# A minibinder against a yeast cytidine deaminase

Our target was cytidine deaminase from Saccharomycetaceae: MEIKSKLDGIEPTQVDRAILESQKAKSGSYSPYSKFRVGCCILTKDGTYITGSNVENATYGATICAERAAIVKAVTSSHRADWVCVAINSDMRDNYIPPCGICRQTIREFGKEDLPIIMTNCDTSVKKIMTLNELLPESFGPDHFHR

We began with this 77-residue minibinder: GLYSKEELKKRRRKYKRMKELAKKNPKFKKEYKEFLDYVKKKGVKNEEIFYAYLTYFEFYLEEDAEGDYPEYAKVFK

Structure prediction before any mutation:
């Protein structure tokens, strides 16, 4: 068995903790309209686990997804360029839920192409891992400014 | 530790199911043996750390087992 996984170079205990932290983060969700909670955890290079959960708005265009809540916290806490992986957990029972297009683009602003995005269902029994580039191929980003 | 009592119970059941599938399915047994050799090579002796490696094994199977993965995925539920 050769492990040439998207998680190469990341300690398995850190990966599992990021998943569990994303699951725990759902308790902070404000989701009265959908009643569907999402949690996110960003693991940084220095071993910091930064969490967020969805914050819904009556005007859905103003809703902030769990990923963006975690990203804003990470970036404003001096963690904008040191992400190792991102874990996303939702209330979906039978499957994982991938990030929406807005969240993929927001991750693209700060994350590397090979950044692993880990998606899990409510009890973490169903898992998927994809790189940022796999989720948002040929994307527009900061590198397209000021060559 | 890393896991609560409930999380440990889940991982123990998962590992039990893996062992049972390895007895019944020669293709899975091959993957399972390769995984155990990989973990041994890493020097893993702690039960909780071993269970964390099961997460990597699930992702490895998803990529590598192709058409067989839906059957294997039952183990990780």
């Amino acid at each position: 068995m050769e492990i040439k996984s998207k998680l190469d170079g990341i300690e398995p205990t850190q990966v599992d903790r990021a998943i569990l932290e994303s699951q725990k983060a759902k308790s902070g969700s404000y989701s009265p309209y959908s009643k569907f909670r999402v949690g996110c955890c960003i693991l940084t290079k220095d071993g910091t686990y930064i969490t967020g959960s969805n914050v819904e708005n009556a005007t859905y265009g103003a809703t902030i997804c769990a990923e963006r809540a975690a990203i804003v916290k990470a970036v404003t806490s001096s963690h904008r360029a040191d992400w190792v992986c991102v874990a996303i957990n939702s209330d979906m029972r039978d499957n994982y839920i991938p990030p929406c297009g807005i969240c993929r683009q927001t991750i693209r602003e700060f994350g590397k192409e090979d950044l692993p995005i880990i998606m899990t269902n409510c009890d973490t029994s169903v898992k998927k891992i994809m790189t940022l580039n796999e989720l948002l191929p040929e994307s527009f980003g900061p590198d397209h400014f000021h060559r | 530790g890393l896991y609560s009592k409930e999380e440990l119970k889940k991982r123990r059941r998962k590992y039990k199911r893996m062992k049972e599938l390895a007895k019944k399915n020669p293709k899975f047994k091959k993957e399972y043996k390769e995984f155990l050799d990989y973990v041994k090579k890493k020097g893993v002796k702690n039960e909780e750390i071993f269970y964390a490696y099961l997460t990597y094994f699930e992702f490895y199977l998803e990529e590598d087992a192709e058409g067989d993965y839906p059957e294997y995925a039952k183990v990780f539920k």

Every structure and binding outcome here was computed, not measured.

Let's look at the site. The binder's third helix lay across target L7, the helix carrying P12 to D16, and the strand K127 to I129. Its second helix covered target M1 and I3, while its opening loop and first helix reached target D16 and L20. Each variant was made from the running best, initially the starting design, and substitutions always refer to the binder.

## The third helix and its neighbours

With Y56L and E62Y, both in the third helix, the target was predicted to find a looser partner. Leucine still touched target L7 and P12, but lost V15 and tyrosine's hydrogen bonds to the L7 and I10 backbone. Binder Y62 stayed against target K128 without glutamate's salt bridge. The two effects could not be separated.

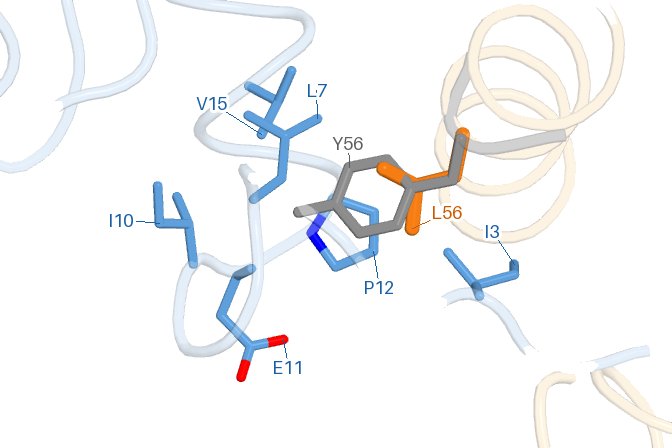
Y56L beside target L7, I10, P12 and V15, with the old side chain gray, the new one orange and target residues blue. Throughout, dashed lines are the polar contacts of just the one model drawn; a bond that most other predictions lack is treated as absent in the text.

K19E, A52D and Y56K fell far below the running best in prediction, and no reliable complex emerged. Binder K19, in the first helix, had made no lasting contact. The other substitutions put charges where side chains had rested against target P12, a plausible burden.

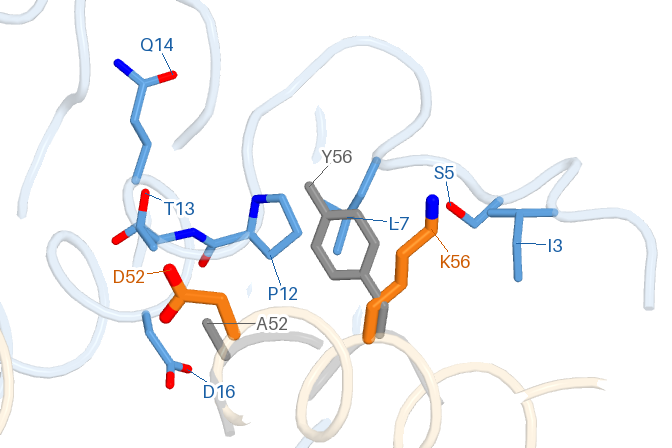
Y56K and A52D, overlaid on the earlier pose, near target L7, P12 and T13.

Modelling F35Y with F59L showed that the pair hurt binding. In the second helix, Y35 kept target M1 and added I3. Leucine at 59 retained target K127 but lost L7, K128 and I129, suggesting a poorer fit to that patch.

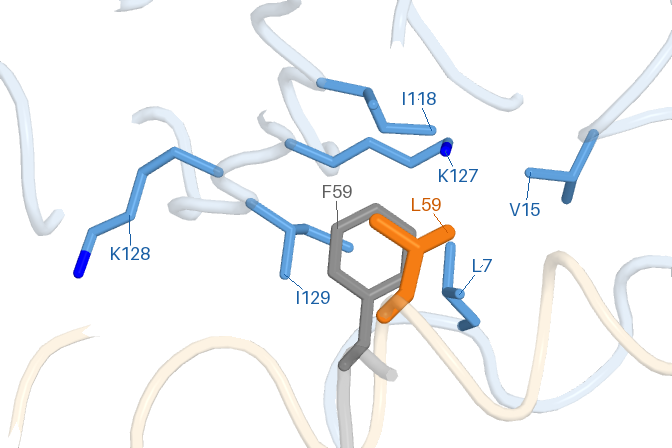
F59L among target L7, K127, K128 and I129.

Checked in silico, K10R, Y56I and F57Y looked like a large downgrade. Isoleucine kept tyrosine's nonpolar contacts without its hydrogen bonds, and binder Y57 only grazed target M1, where phenylalanine had packed. Position 10, in the first helix, remained marginal to target D123.

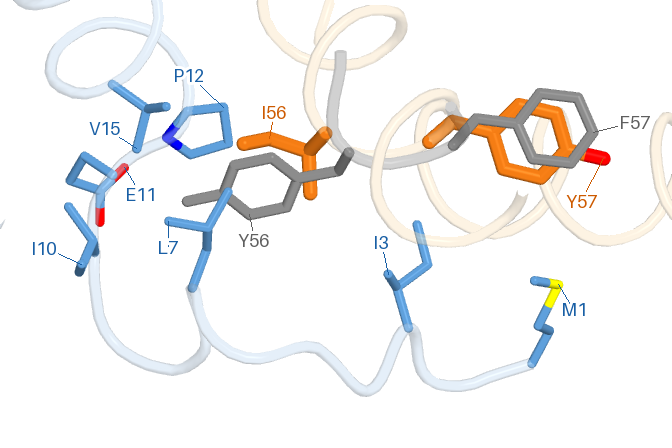
Y56I and F57Y near target M1, L7, P12 and V15.

Y53K with F59Y was expected to make a far looser partner. With no dependable pose, we had only the old contacts: binder Y53 on target P12, and F59 between target L7 and I129. A charge or hydroxyl may have suited those nonpolar surfaces poorly.

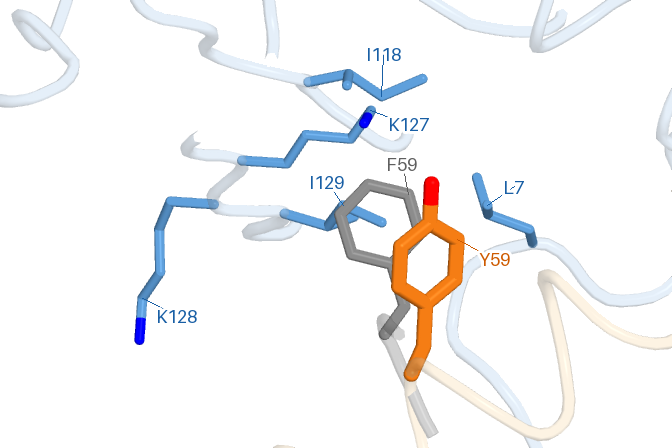
F59Y near target L7, K127 and I129.

E34D, Y56E and K77V were predicted to underperform the running best. Binder D34 still met target M1, and terminal position 77 stayed peripheral. Glutamate at 56 lost tyrosine's hydrogen bonds and merely brushed target S5 and P12, consistent with a charge disfavoring this greasy patch.

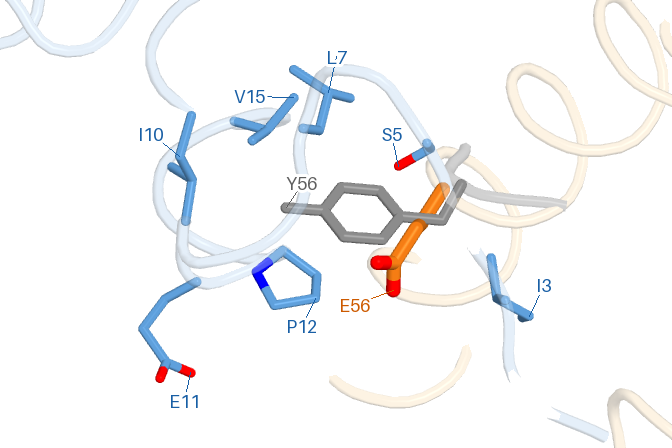
Y56E near target S5, L7, P12 and V15.

## The rim and the target's N-terminus

When binding was computed for L2A, E7D and K10Q, the set hurt it. Alanine in the opening loop gave up target T13 and R17, and the shorter acid at 7 scarcely reached target L20. Glutamine gained hydrogen bonds to the backbone of target D123 and S125, apparently too little compensation.

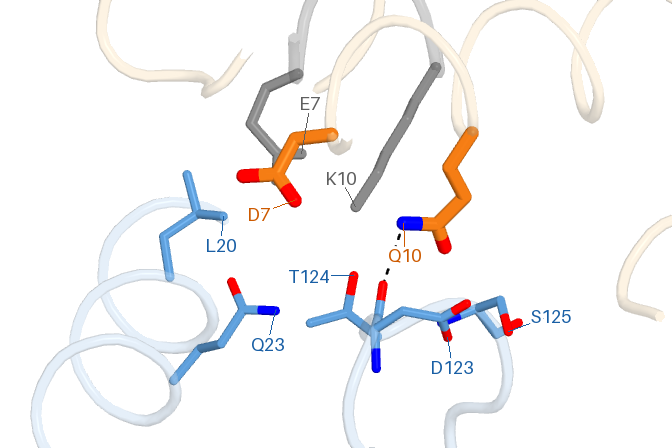
K10Q and E7D near target L20, Q23, D123 and S125.

K10F with Y38M looked like a downgrade in silico. Phenylalanine found target S125, but methionine in the second helix lost the aromatic ring's contact with target I3, perhaps the more valuable interaction.

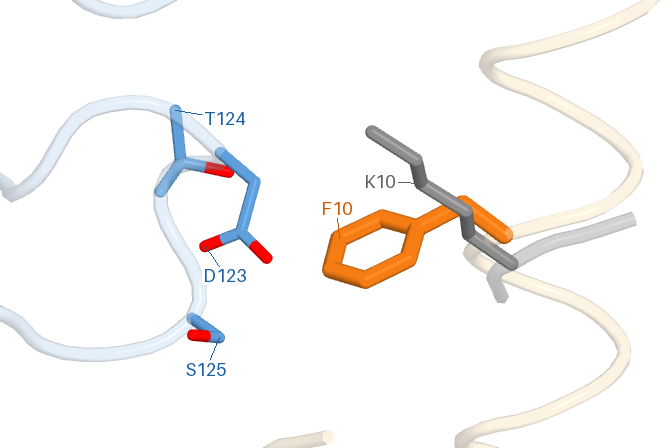
K10F beside target D123, T124 and S125.

Building in Y56F and Y60D gave a looser predicted partner. Phenylalanine kept the packing at 56 and added target I3, but lacked the hydrogen-bonding hydroxyl. A turn further along, aspartate surrendered tyrosine's packing against target M1 and I3. Either loss could have mattered.

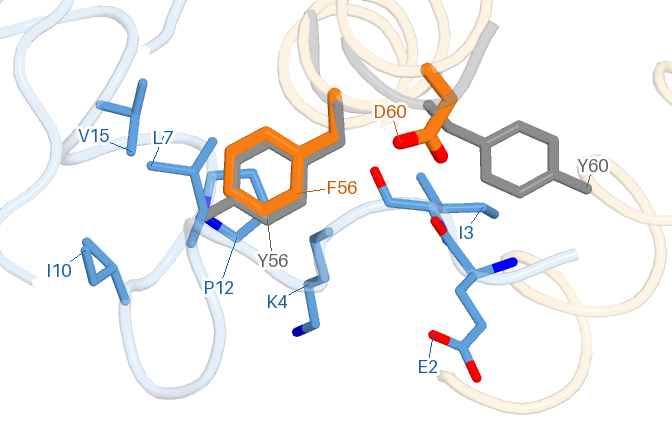
Y56F and Y60D near target I3, L7, I10 and P12.

## Around target K127 and D16

K10V, E58V and F59W stood far below the running best in prediction, without a trustworthy bound arrangement. Binder K10 had hardly touched the target. Valine at 58 removed the acid paired with target K127, and tryptophan may have crowded the space beside target I129.

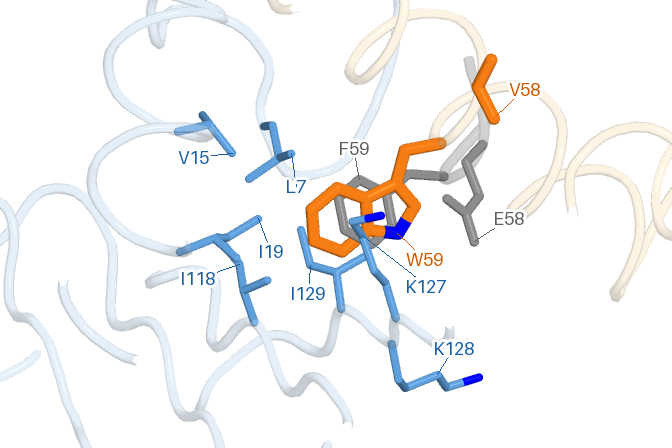
F59W and E58V near target L7, K127 and I129.

Y56N with E58W badly hurt modelled binding, leaving the pose uncertain. Small, polar asparagine probably could not cover target L7, P12 and V15, and tryptophan offered no charge for target K127.

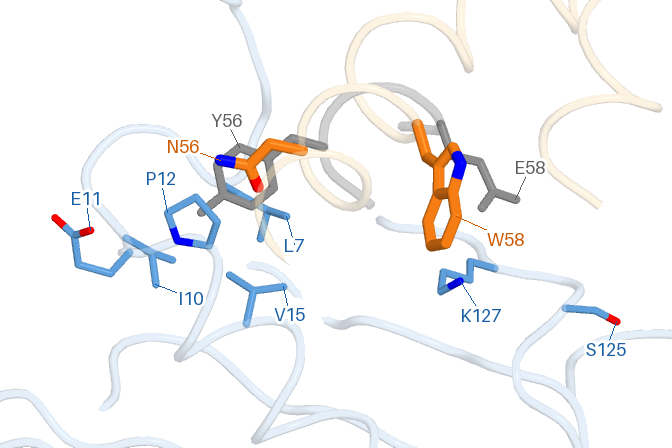
Y56N and E58W near target L7, P12, V15 and K127.

The computational check of R11S with E58N suggested a large downgrade, again with no settled pose. Binder R11 had paired with target D16 from the first helix, and binder E58 with target K127. Neither short, neutral replacement could form a salt bridge, a likely explanation.

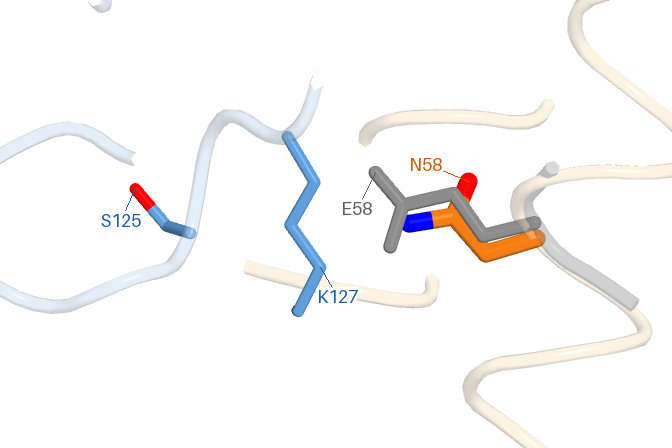
E58N beside target S125 and K127.

Given A52E and T55I, the target was expected to find a much looser partner. The binder could not be placed reliably. Alanine had sat against target P12 and T13, where glutamate may have been too large or too near acidic D16. Isoleucine lacked threonine's hydroxyl for bonding to that aspartate.

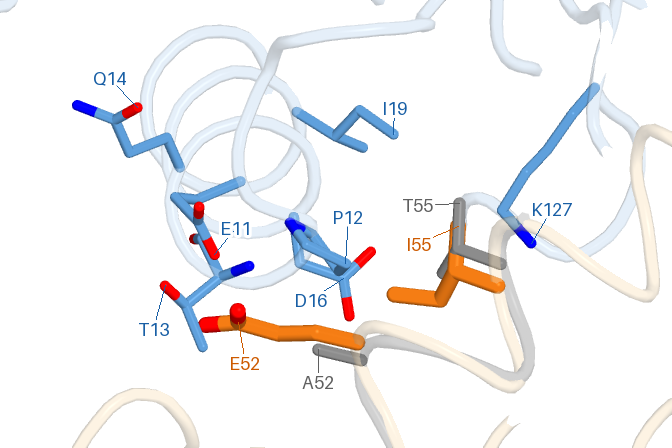
A52E and T55I, overlaid on the earlier pose, near target P12, T13, D16 and K127.

## Along the target helix

I49R, Y56L and F59I outperformed the running best in prediction, and all were carried forward. Early in the third helix, isoleucine had only grazed target T13; arginine packed there and formed a salt bridge with target E11. Binder L56 held target P12 and V15, while I59 kept target L7, K127 and I129, releasing K128. Recall that Y56L had appeared in a losing variant. Tyrosine's hydrogen bonds were evidently dispensable in this combination, perhaps offset by the new charge pair, though no substitution was isolated.

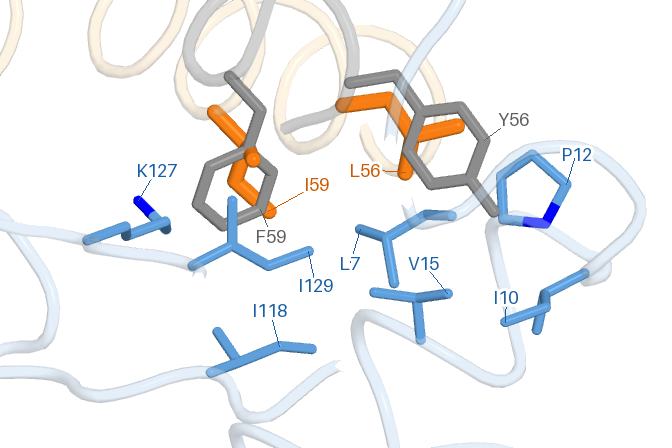
Y56L and F59I near target L7, P12, V15, K127 and I129.

Evaluated on that new background, L2F with F35W hurt predicted binding. Phenylalanine in the opening loop traded target T13 for D16, and tryptophan largely lost position 35's hold on target M1 and I3. Extra bulk seemed to buy no better fit.

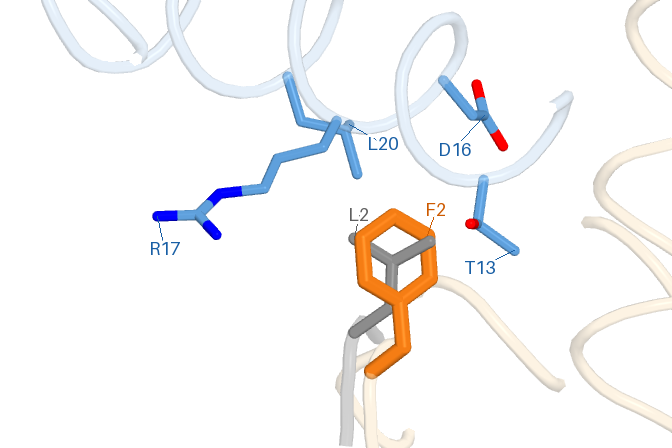
L2F beside target T13, D16, R17 and L20.

## The target strand and the central patch

In silico, K29R with E62Y looked like an upgrade, and both joined the running best. Position 29, in the second helix, had no stable target contact before or after. Binder E62 had by now only skimmed the strand, whereas tyrosine lay against target V126, K127 and K128, and binder E66 gained a salt bridge to K128. Aromatic rings can rest on lysine's hydrocarbon stem. Unlike in the first variant, position 62 had no salt bridge to sacrifice, which may explain the difference.

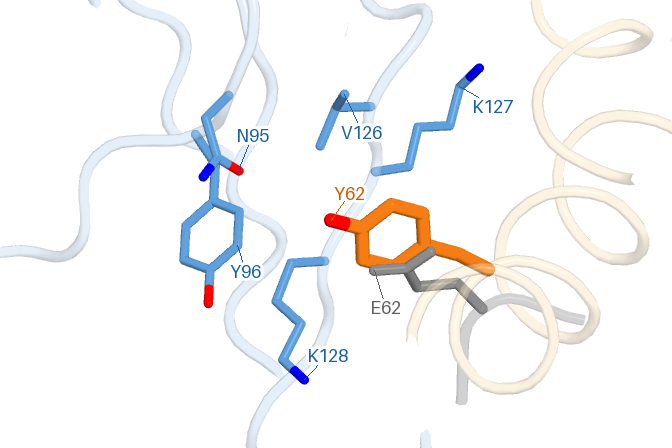
E62Y beside target V126, K127 and K128.

Introducing R11I and K14V into the first helix made a far looser predicted partner. Neither new residue kept steady contact with the target. Valine removed a positive charge near target K127, but any relief was probably outweighed by losing arginine's salt bridge to target D16.

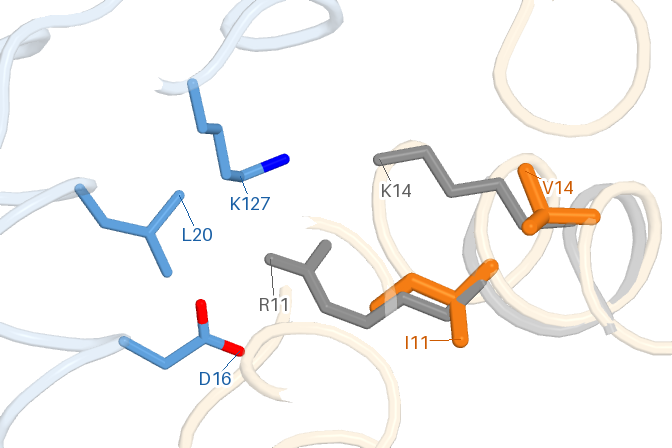
R11I and K14V near target D16, L20 and K127.

E7F, L56E and K77I greatly underperformed the running best in the calculations, yielding no credible pose. Binder E7 had leaned on target L20, and K77 had just reached target S125. Glutamate replaced the leucine covering target P12 and V15, again suggesting that charge was unwelcome there.

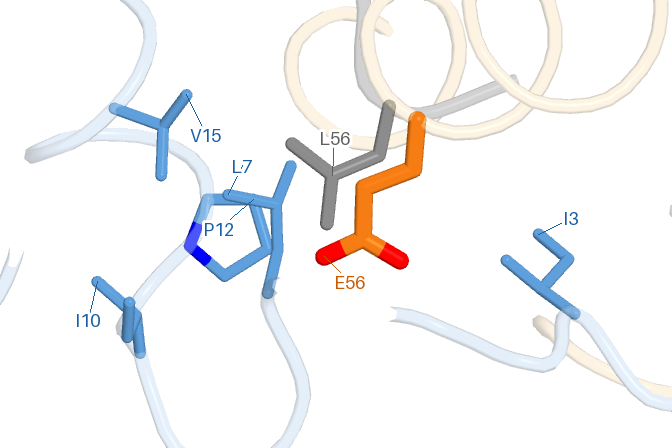
L56E near target L7, P12 and V15.

## The whole interface

The overall best design carried K29R, I49R, Y56L, F59I and E62Y. It was predicted to be far better than the start, with a confidently modelled interface.

Its sequence was: GLYSKEELKKRRRKYKRMKELAKKNPKFRKEYKEFLDYVKKKGVKNEERFYAYLTLFEIYLYEDAEGDYPEYAKVFK

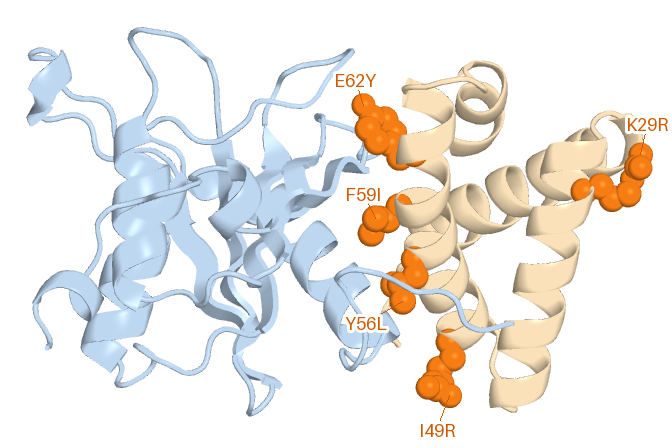
The final complex, with the target pale blue, the binder pale orange and side chains differing from the start as orange spheres.

So what did this target want? Substitutions always came in groups, so each position's role remained an inference. The predictions favored a nonpolar centre on the binder's third helix: small A52, aromatic Y53 and aliphatic L56 around target P12, with I59 against target I129. They favored complementary polar groups around it: binder R11 and the hydroxyls of Y3 and T55 for target D16, binder R49 for target E11, and binder E58 and E66 for target K127 and K128. Binder Y62 extended the packing along the strand, while L2, E7 and Y38 maintained the rim.

The predictions disfavored variants that put charge at 52 or 56, enlarged the ring at 59, trimmed the rim contacts, or removed the salt bridges from 11 and 58.